Reshaping a minibinder for a PhnB-like protein

The surface this binder covers combines several beta strands with short helices and loops, mixing hydrophobic side chains with polar groups. It belongs to a PhnB-like domain-containing protein from Paracoccaceae, and the binder is a helical miniprotein of 86 residues. Every structure and change in binding below is computed, with nothing measured at the bench.

Target sequence: MNFTPYLTFNNNCAEAMAFYANVFGGEVTAMQTFGKSALAVNLPAEMHDLVMHASLRIGDQVIMASDDPSGNYTPPRGIQVQTGLPDFTTAQRVFDALAMGGEVKMPFEATPVTSGFGMVRDRFGIPWMVNCDAPI

Starting binder: SKAKEFLKNLLKVAEELKEDEDLKPVADFIAYNFAKIVAKLFKDEDEEIKEFINQLKKKEEEYENNPGSVDFLSFLIILLKKFLSQ

The predicted pose of the binder on its target:
Amino acid sequence: MNFTPYLTFNNNCAEAMAFYANVFGGEVTAMQTFGKSALAVNLPAEMHDLVMHASLRIGDQVIMASDDPSGNYTPPRGIQVQTGLPDFTTAQRVFDALAMGGEVKMPFEATPVTSGFGMVRDRFGIPWMVNCDAPI
Amino acid sequence: SKAKEFLKNLLKVAEELKEDEDLKPVADFIAYNFAKIVAKLFKDEDEEIKEFINQLKKKEEEYENNPGSVDFLSFLIILLKKFLSQ
């Protein structure tokens, strides 16, 4: 049994997927845009880079994603994506990358119960919890 | 018409989606997103397409209220085939 996040973006899904692939060391395994589909001839040029669906693989895990074609995008609320990294240096680097252009909710630092924890909403609007999984 | 051409291509994309085993768990949501585009692009079209859009909007509301009870992708394909066969 597994859980697969499905993330929705405001016209920047392709950029976000490439960014997460670089940050987490993953690979975009599927990417279909409106411009590469049969719909391209019927859509204005500004819609051609919008993502119909994408998949990102990070180790054994998958994130699915798309852009919101409705024009009424709202960023996710009441949810976070939690990620655990094996050591402090790696977790700090991931947190700092996600925080670039984003909003830090809790700075990344050790606590009495974890070797490192932080919370950030990235520049694409996705809220993250980053943990260092190394034992205290 | 531009609308009819778009709907022919949408049927092709919807049928490709139905064949994608990896997207099966989210296929109804993706099809729902396609329906949102249709209403946005053709809101001022003639009477023929207007009835198609009205039926689509009703199903969108059903999906929004109870997604688990709606096979949206199959509905979309059936509705497209009916419209395009006229």

Each design is compared with the template, the best binder so far. Replacements are always in the binder, and the residues they touch are the target's. Both chains have a Phe34, so its owner is always named.

1. Q: Is p.Phe29Ile + p.Ile37Leu likely to reinforce the interaction? Both sit in the binder's second helix, Phe29 against Tyr6 and Ile37 against the target's Phe34 and Pro69. A: Yes, binding is predicted to improve, and this becomes the template. Both new residues keep the old partners, while the binder's Lys40 now reaches Ser70. The helix may settle more comfortably, though neither replacement can be credited alone.

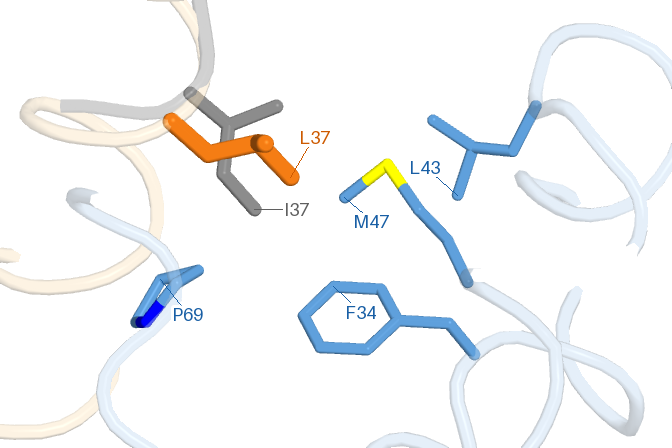
Close-up of p.Ile37Leu by target Phe34, Leu43, Met47 and Pro69, with the old side chain gray, the new one orange and target residues blue. Throughout, dashed lines are the polar contacts of just the one model drawn; only those that persist from model to model count as bonds in the text.

2. Q: How would you characterise the effect of p.Phe6Leu + p.Lys40Arg? Phe6, in the first helix, lies against Leu39, Asn42 and Leu43; Lys40, in the second, touches Ser70. A: Favourable: predicted binding improves, and both replacements join the template. Leu6 gives up Leu43, which the binder's Leu37 picks up. Arg40 meets Met47, Ser70 and Gly71 and hydrogen-bonds to the Pro69 backbone. Arginine's broad, donor-rich tip plausibly suits this loop's exposed carbonyls.

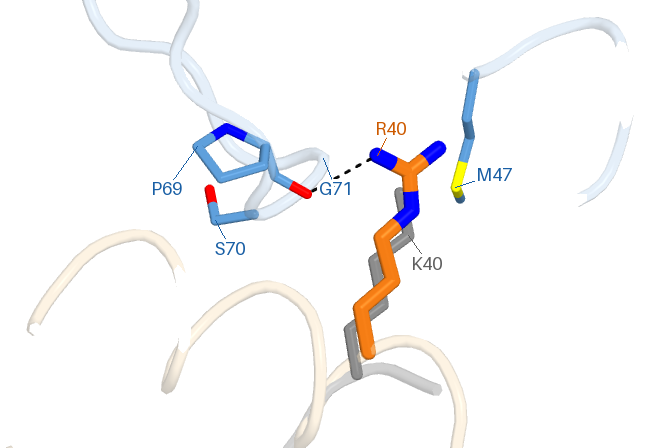
p.Lys40Arg beside target Met47, Pro69, Ser70 and Gly71.

3. Q: Does p.Glu5Asp + p.Leu10Arg + p.Leu41His help, hurt or make no difference? In the first helix, Glu5 grazes Asn42 and Leu10 rests on Leu39; in the second, Leu41 touches Met47. A: It hurts badly in the prediction, so the template stays. No reliable binding arrangement emerges. A likely cause is that two leucines facing hydrophobic partners become polar residues, which are costly to bury.

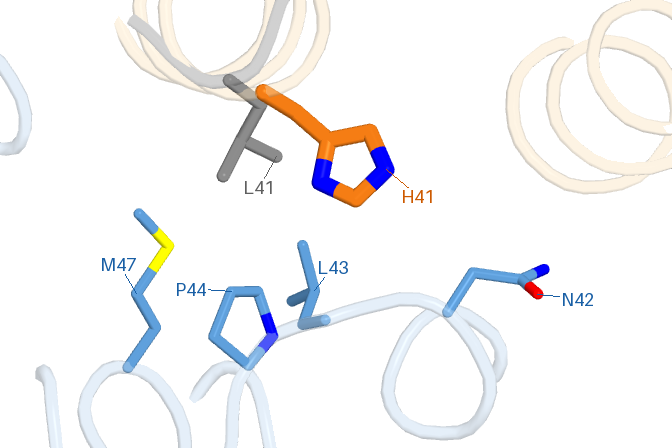
p.Leu41His beside target Asn42, Leu43, Pro44 and Met47.

4. Q: Would p.Val13Phe + p.Ile29Leu + p.Leu41Lys tighten or loosen the grip? Val13, in the first helix, meets Ala38, Leu39 and Met52; Ile29 touches Tyr6, and Leu41 touches Met47. A: Loosen it greatly, by prediction. Again the binder cannot be placed with confidence. A ring may crowd valine's niche, and lysine brings a charge to a greasy contact.

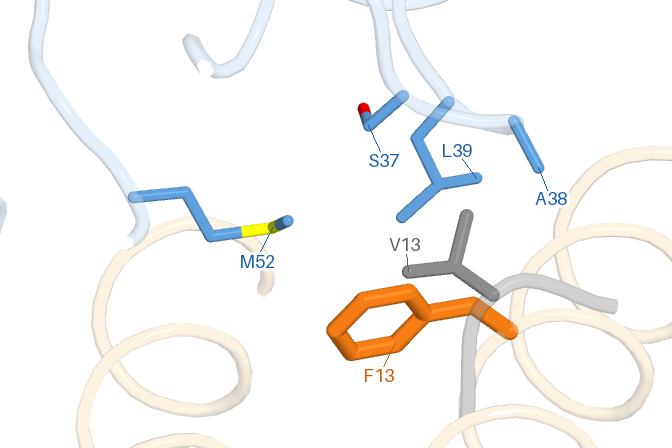
p.Val13Phe beside target Ser37, Ala38, Leu39 and Met52.

5. Q: Suppose we introduce p.Asn9Ser + p.Phe75Lys: what happens to binding? Asn9, in the first helix, hydrogen-bonds to Asn42 and the Ala38 backbone; Phe75, in the fourth, has no lasting target contact. A: Predicted binding decreases. Ser9 keeps the Asn42 bond and touches Leu39, but loses Ala38. Serine may be too short to bridge both partners, and removing Phe75 could disturb the binder's own packing.

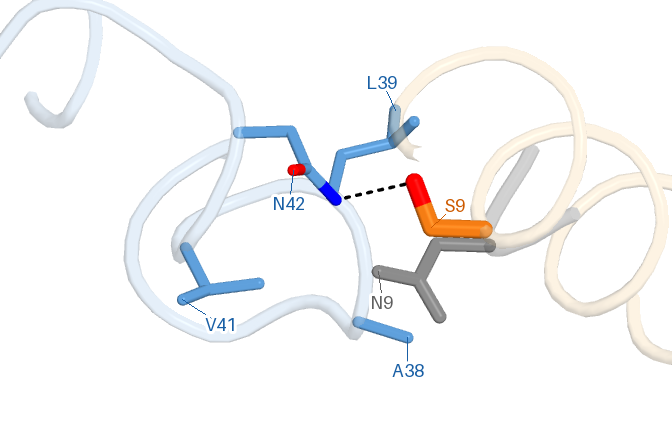
p.Asn9Ser beside target Ala38, Leu39, Val41 and Asn42.

6. Q: Does p.Leu10Met + p.Leu23Val + p.Leu37Phe make a better or a worse binder? Leu10 touches Leu39, the loop residue Leu23 touches His53, and Leu37 meets the target's Phe34, Leu43 and Pro69. A: A better one, as modelled, and the new template. Met10 keeps Leu39, while Val23 only brushes His53. Phe37 trades Leu43 for Asp67 and Asp68, and the binder's Arg40 now hydrogen-bonds to Asn11 and the Asp68 backbone. The flat ring may fill the space between the target's Phe34 and Pro69 better, although three replacements share this result. The binder also gives up its contacts with Tyr6.

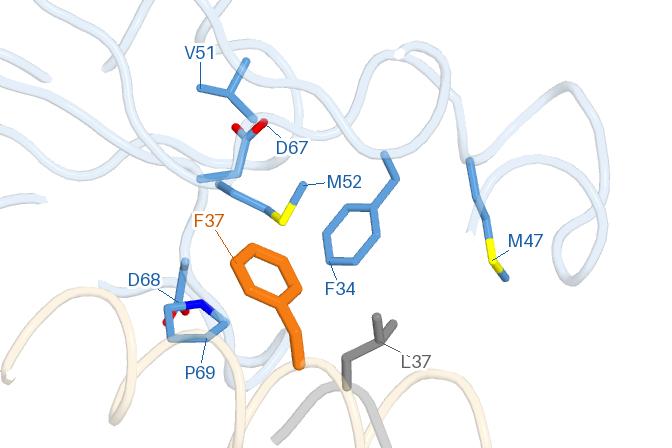
p.Leu37Phe among target Phe34, Met47, Met52, Asp67, Asp68 and Pro69.

7. Q: Is p.Phe34Trp + p.Lys36Arg likely to reinforce the interaction? In the second helix, the binder's Phe34 meets the target's Phe34, Leu39 and Met52, and Lys36 rests on Pro69. A: No, it is likely undermined. Trp34 keeps all three partners, but Arg36 leaves Pro69. The binder's Phe37 loses Asp67 and Asp68, and its Arg40 loses Asn11. The larger ring may nudge the helix out of position.

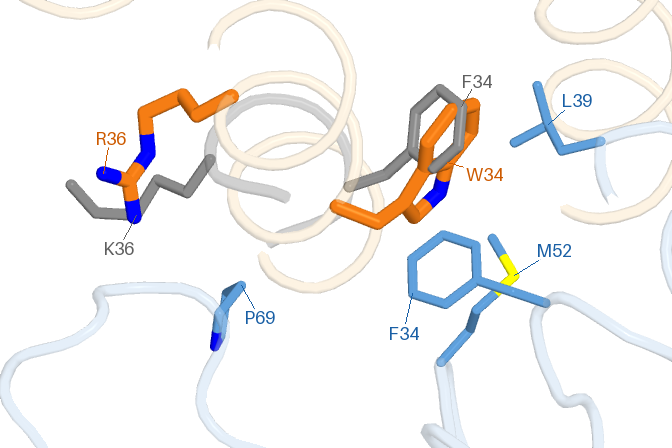
p.Phe34Trp + p.Lys36Arg beside target Phe34, Leu39, Met52 and Pro69.

8. Q: How would you characterise p.Leu6Trp + p.Val13Phe + p.Glu61Lys? Leu6 now touches Asn42, Val13 meets Leu39 and Met52, and Glu61, in the third helix, has no regular target partner. A: Strongly unfavourable for predicted binding. Trp6 keeps Asn42, Phe13 loses Leu39, and Lys61 stays unengaged. The binder's Arg40 exchanges its two hydrogen bonds for one to the Pro69 backbone. Two bulky rings may prevent the first helix from seating closely.

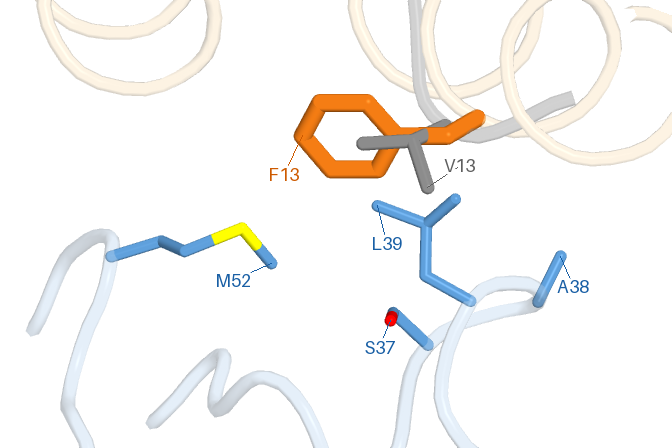
p.Val13Phe with target Ser37, Ala38, Leu39 and Met52.

9. Q: Does p.Leu6Trp + p.Met10Ile + p.Asp22Glu help, hurt or make no difference? Leu6 touches Asn42 and Met10 touches Leu39, while Asp22, in a loop, makes no steady contact. A: It is predicted to hurt considerably. The three positions show the same contacts as before, yet Arg40 loses both hydrogen bonds. Tryptophan's bulk or isoleucine's branching could alter how the helices sit together.

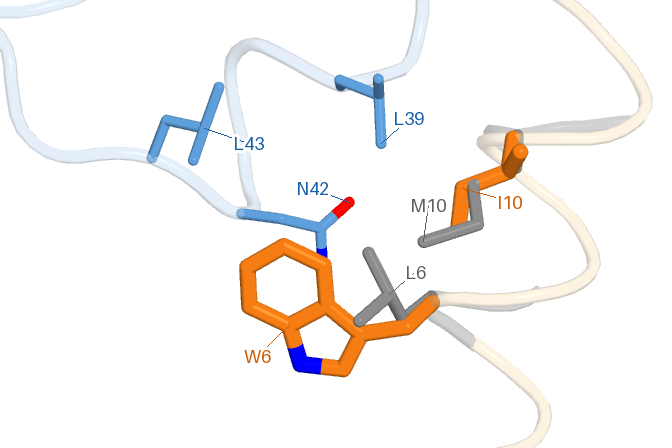
p.Leu6Trp + p.Met10Ile beside target Leu39, Asn42 and Leu43.

10. Q: Would p.Leu6Trp + p.Lys12Glu tighten or loosen the grip? Along the first helix, Leu6 lies on Asn42 and Lys12 on Ala38. A: The modelled grip loosens sharply. Both partners are retained, so the contacts do not explain the drop. Tryptophan at position 6 is a recurring suspect, but the charge reversal at 12 could matter too.

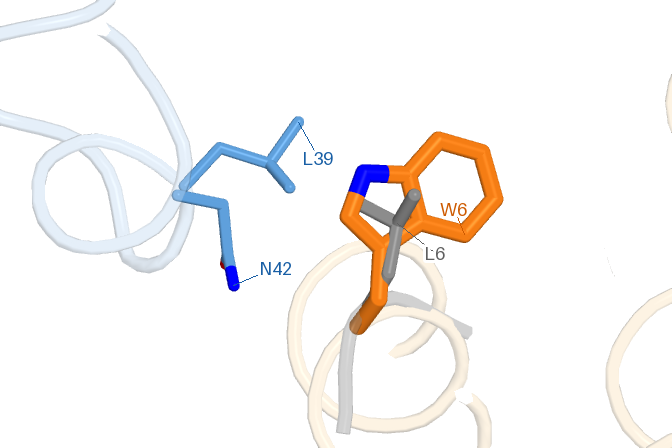
p.Leu6Trp beside target Leu39 and Asn42.

11. Q: Suppose we introduce p.Asp22Glu + p.Leu80Ala: what happens to binding? Neither Asp22 nor Leu80, in the fourth helix, is in steady contact with the target. A: Predicted binding falls steeply. Glu22 skims Thr29, Ser55 and Met64, and Ala80 stays away. The binder's Arg40 again switches to Pro69, and its Leu41 loses the target's Phe34. Trimming Leu80 may weaken the fold that supports the interface.

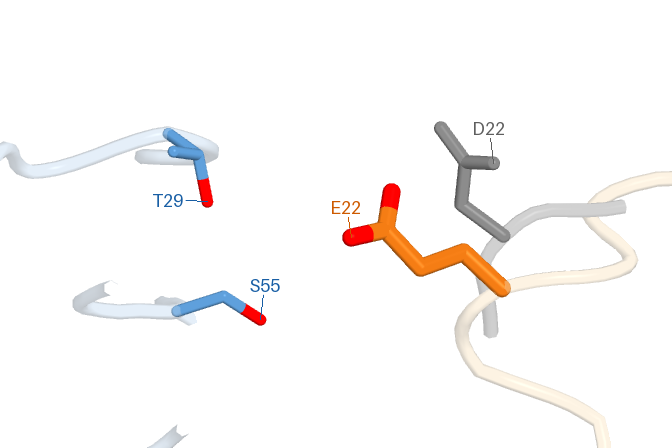
p.Asp22Glu beside target Thr29 and Ser55.

12. Q: Does p.Asn9Ser + p.Glu15Lys make a better or a worse binder? Asn9 lies against Ala38 and Leu39 and hydrogen-bonds to Asn42; Glu15, further along that helix, has no steady partner. A: A much worse one, by prediction. Ser9 preserves those contacts and Lys15 adds none, but Arg40 loses both its bonds. The local contacts offer no clear explanation.

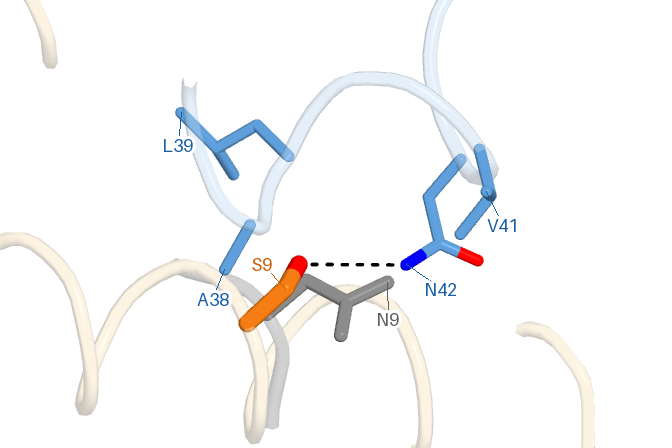
p.Asn9Ser with target Ala38, Leu39, Val41 and Asn42.

13. Q: Is p.Asp22Glu + p.Phe34Thr likely to reinforce the interaction? Asp22 is unengaged, and the binder's Phe34 sits against the target's Phe34, Leu39 and Met52. A: No, it is likely weakened. Glu22 brushes Met64, while Thr34 hardly reaches the three former partners. A small polar side chain probably leaves this hydrophobic hollow underfilled.

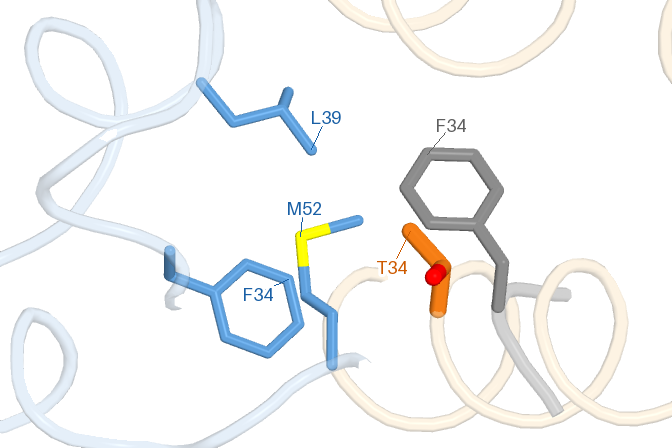
p.Phe34Thr beside target Phe34, Leu39 and Met52.

14. Q: How would you characterise p.Leu6Trp + p.Asn9Ser + p.Asp22Glu? Leu6 touches Asn42; Asn9 bonds to it and meets Ala38 and Leu39; Asp22 has no steady contact. A: Very unfavourable: predicted binding suffers heavily. Trp6 adds Leu39, and Glu22 grazes Thr29, Ser55 and Met64. However, Ser9 loses the Asn42 bond and the binder's Val13 loses Leu39. Tryptophan may gain its contact at its neighbours' expense.

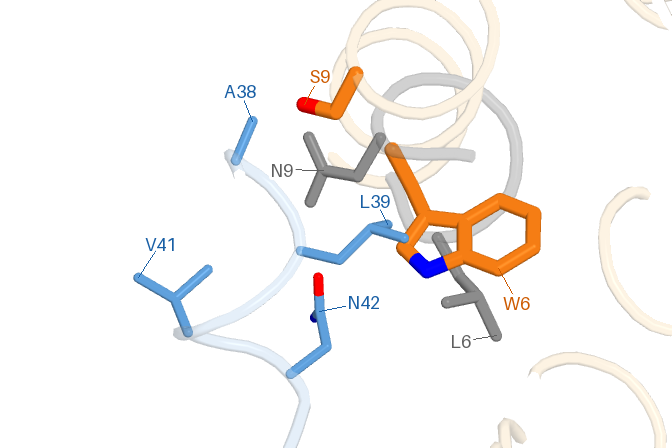
p.Leu6Trp + p.Asn9Ser beside target Ala38, Leu39, Val41 and Asn42.

15. Q: Does p.Leu6Ser + p.Phe37Tyr help, hurt or make no difference? Leu6 touches Asn42, and Phe37 meets the target's Phe34, Asp67, Asp68 and Pro69. A: It hurts predicted binding severely. Ser6 hydrogen-bonds to Asn42, but the binder shifts, leaving Tyr37 against Met47, Pro69 and Ser70. The added hydroxyl may not fit where the plain ring sits, and serine removes hydrophobic bulk from the first helix.

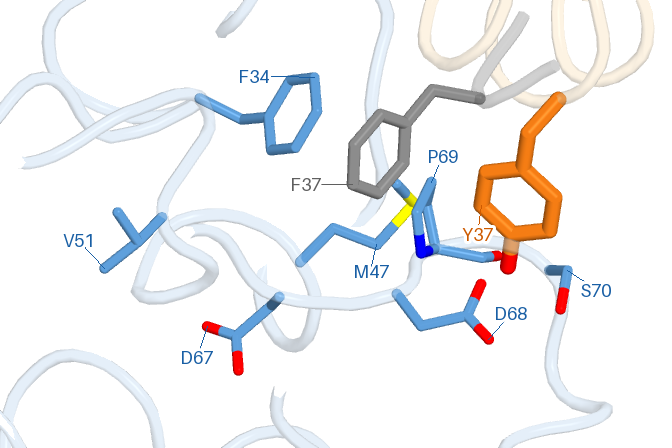
p.Phe37Tyr among target Phe34, Met47, Asp67, Asp68, Pro69 and Ser70.

16. Q: Would p.Val26Phe + p.Phe42Ile tighten or loosen the grip? Both are in binder loops, Val26 on Met64 and Phe42 across Leu39, Asn42 and Leu43. A: Loosen it, the prediction says. Phe26 still touches only Met64, while Ile42 retains just Leu43, which the binder's Leu41 now loses. Isoleucine probably cannot span the patch that the ring covers.

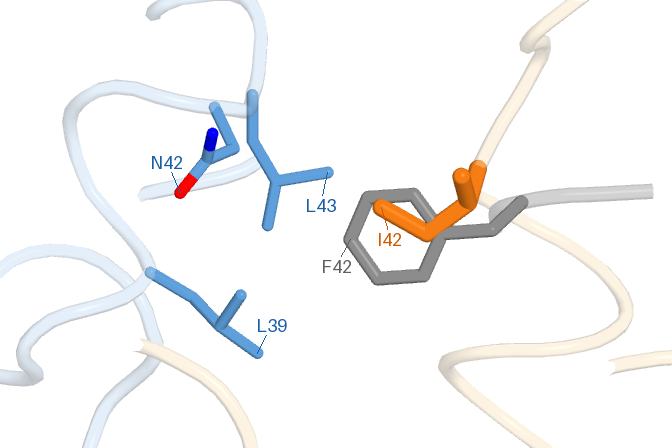
p.Phe42Ile beside target Leu39, Asn42 and Leu43.

17. Q: Suppose we introduce p.Glu5Phe + p.Leu6Gly: what happens to binding? Glu5 only brushes Asn42, while Leu6 rests against it. A: Binding is expected to drop sharply. Phe5 finds the target's Val41, but Gly6 scarcely touches Leu39 and Asn42. Glycine offers no side chain and tends to destabilise helices, which the new ring may not offset.

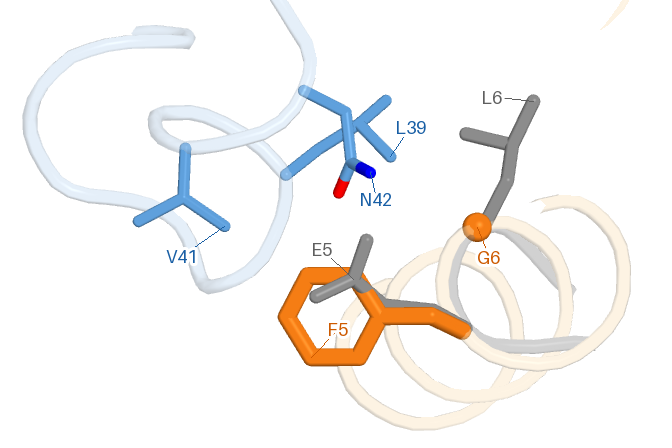
p.Glu5Phe + p.Leu6Gly beside target Leu39, Val41 and Asn42.

18. Q: Does p.Met10Phe + p.Phe34Leu make a better or a worse binder? Met10 touches Leu39, and the binder's Phe34 meets the target's Phe34, Leu39 and Met52. A: A worse one, as computed. Phe10 keeps Leu39, but Leu34 no longer reaches it. Moving the ring from one helix to the other seems to fit this patch less well.

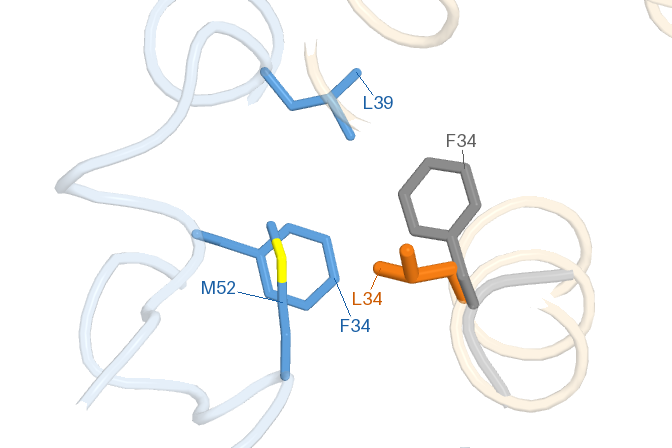
p.Phe34Leu beside target Phe34, Leu39 and Met52.

Design 6 is the best overall, with far better predicted binding than the start and a confidently modelled interface. It carries p.Phe6Leu + p.Leu10Met + p.Leu23Val + p.Phe29Ile + p.Ile37Phe + p.Lys40Arg.

Final binder: SKAKELLKNMLKVAEELKEDEDVKPVADIIAYNFAKFVARLFKDEDEEIKEFINQLKKKEEEYENNPGSVDFLSFLIILLKKFLSQ

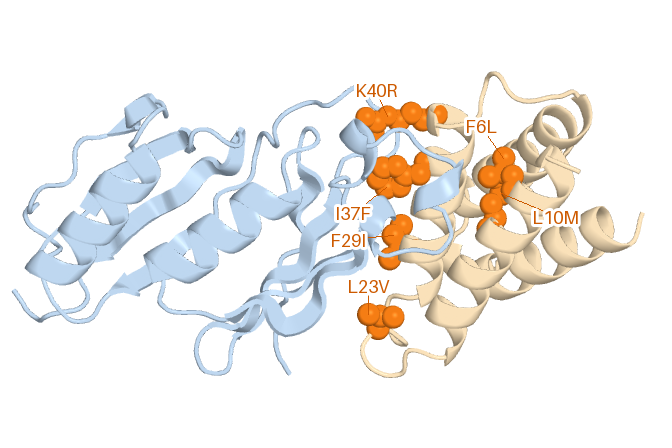
The final complex, with the target pale blue, the binder pale orange and side chains that differ from the start as orange spheres.

What does this target want? Every design combines replacements, so individual preferences are inferences. The predictions favour a close hydrophobic fit over the target's Phe34, Leu39, Leu43, Met47 and Met52. The binder supplies phenylalanines at 34, 37 and 42, leucine at 41, methionine at 10 and a compact valine at 13, with a medium-sized leucine at 6 against Asn42.

Around that patch, they favour the binder's Asn9 bonding to Asn42, and its Arg40 bonding to Asn11 and the Asp68 backbone. Most weaker variants of the final design lose those arginine bonds, even when the replacements lie elsewhere.

The predictions argue against polar or charged residues at binder positions 10, 34 and 41, extra bulk at 13 or 34, a hydroxyl on the ring at 37, and very large or very small residues at 6. They also counsel care with hydrophobic residues away from the interface, such as the binder's Phe75 and Leu80, which may hold its binding face in shape.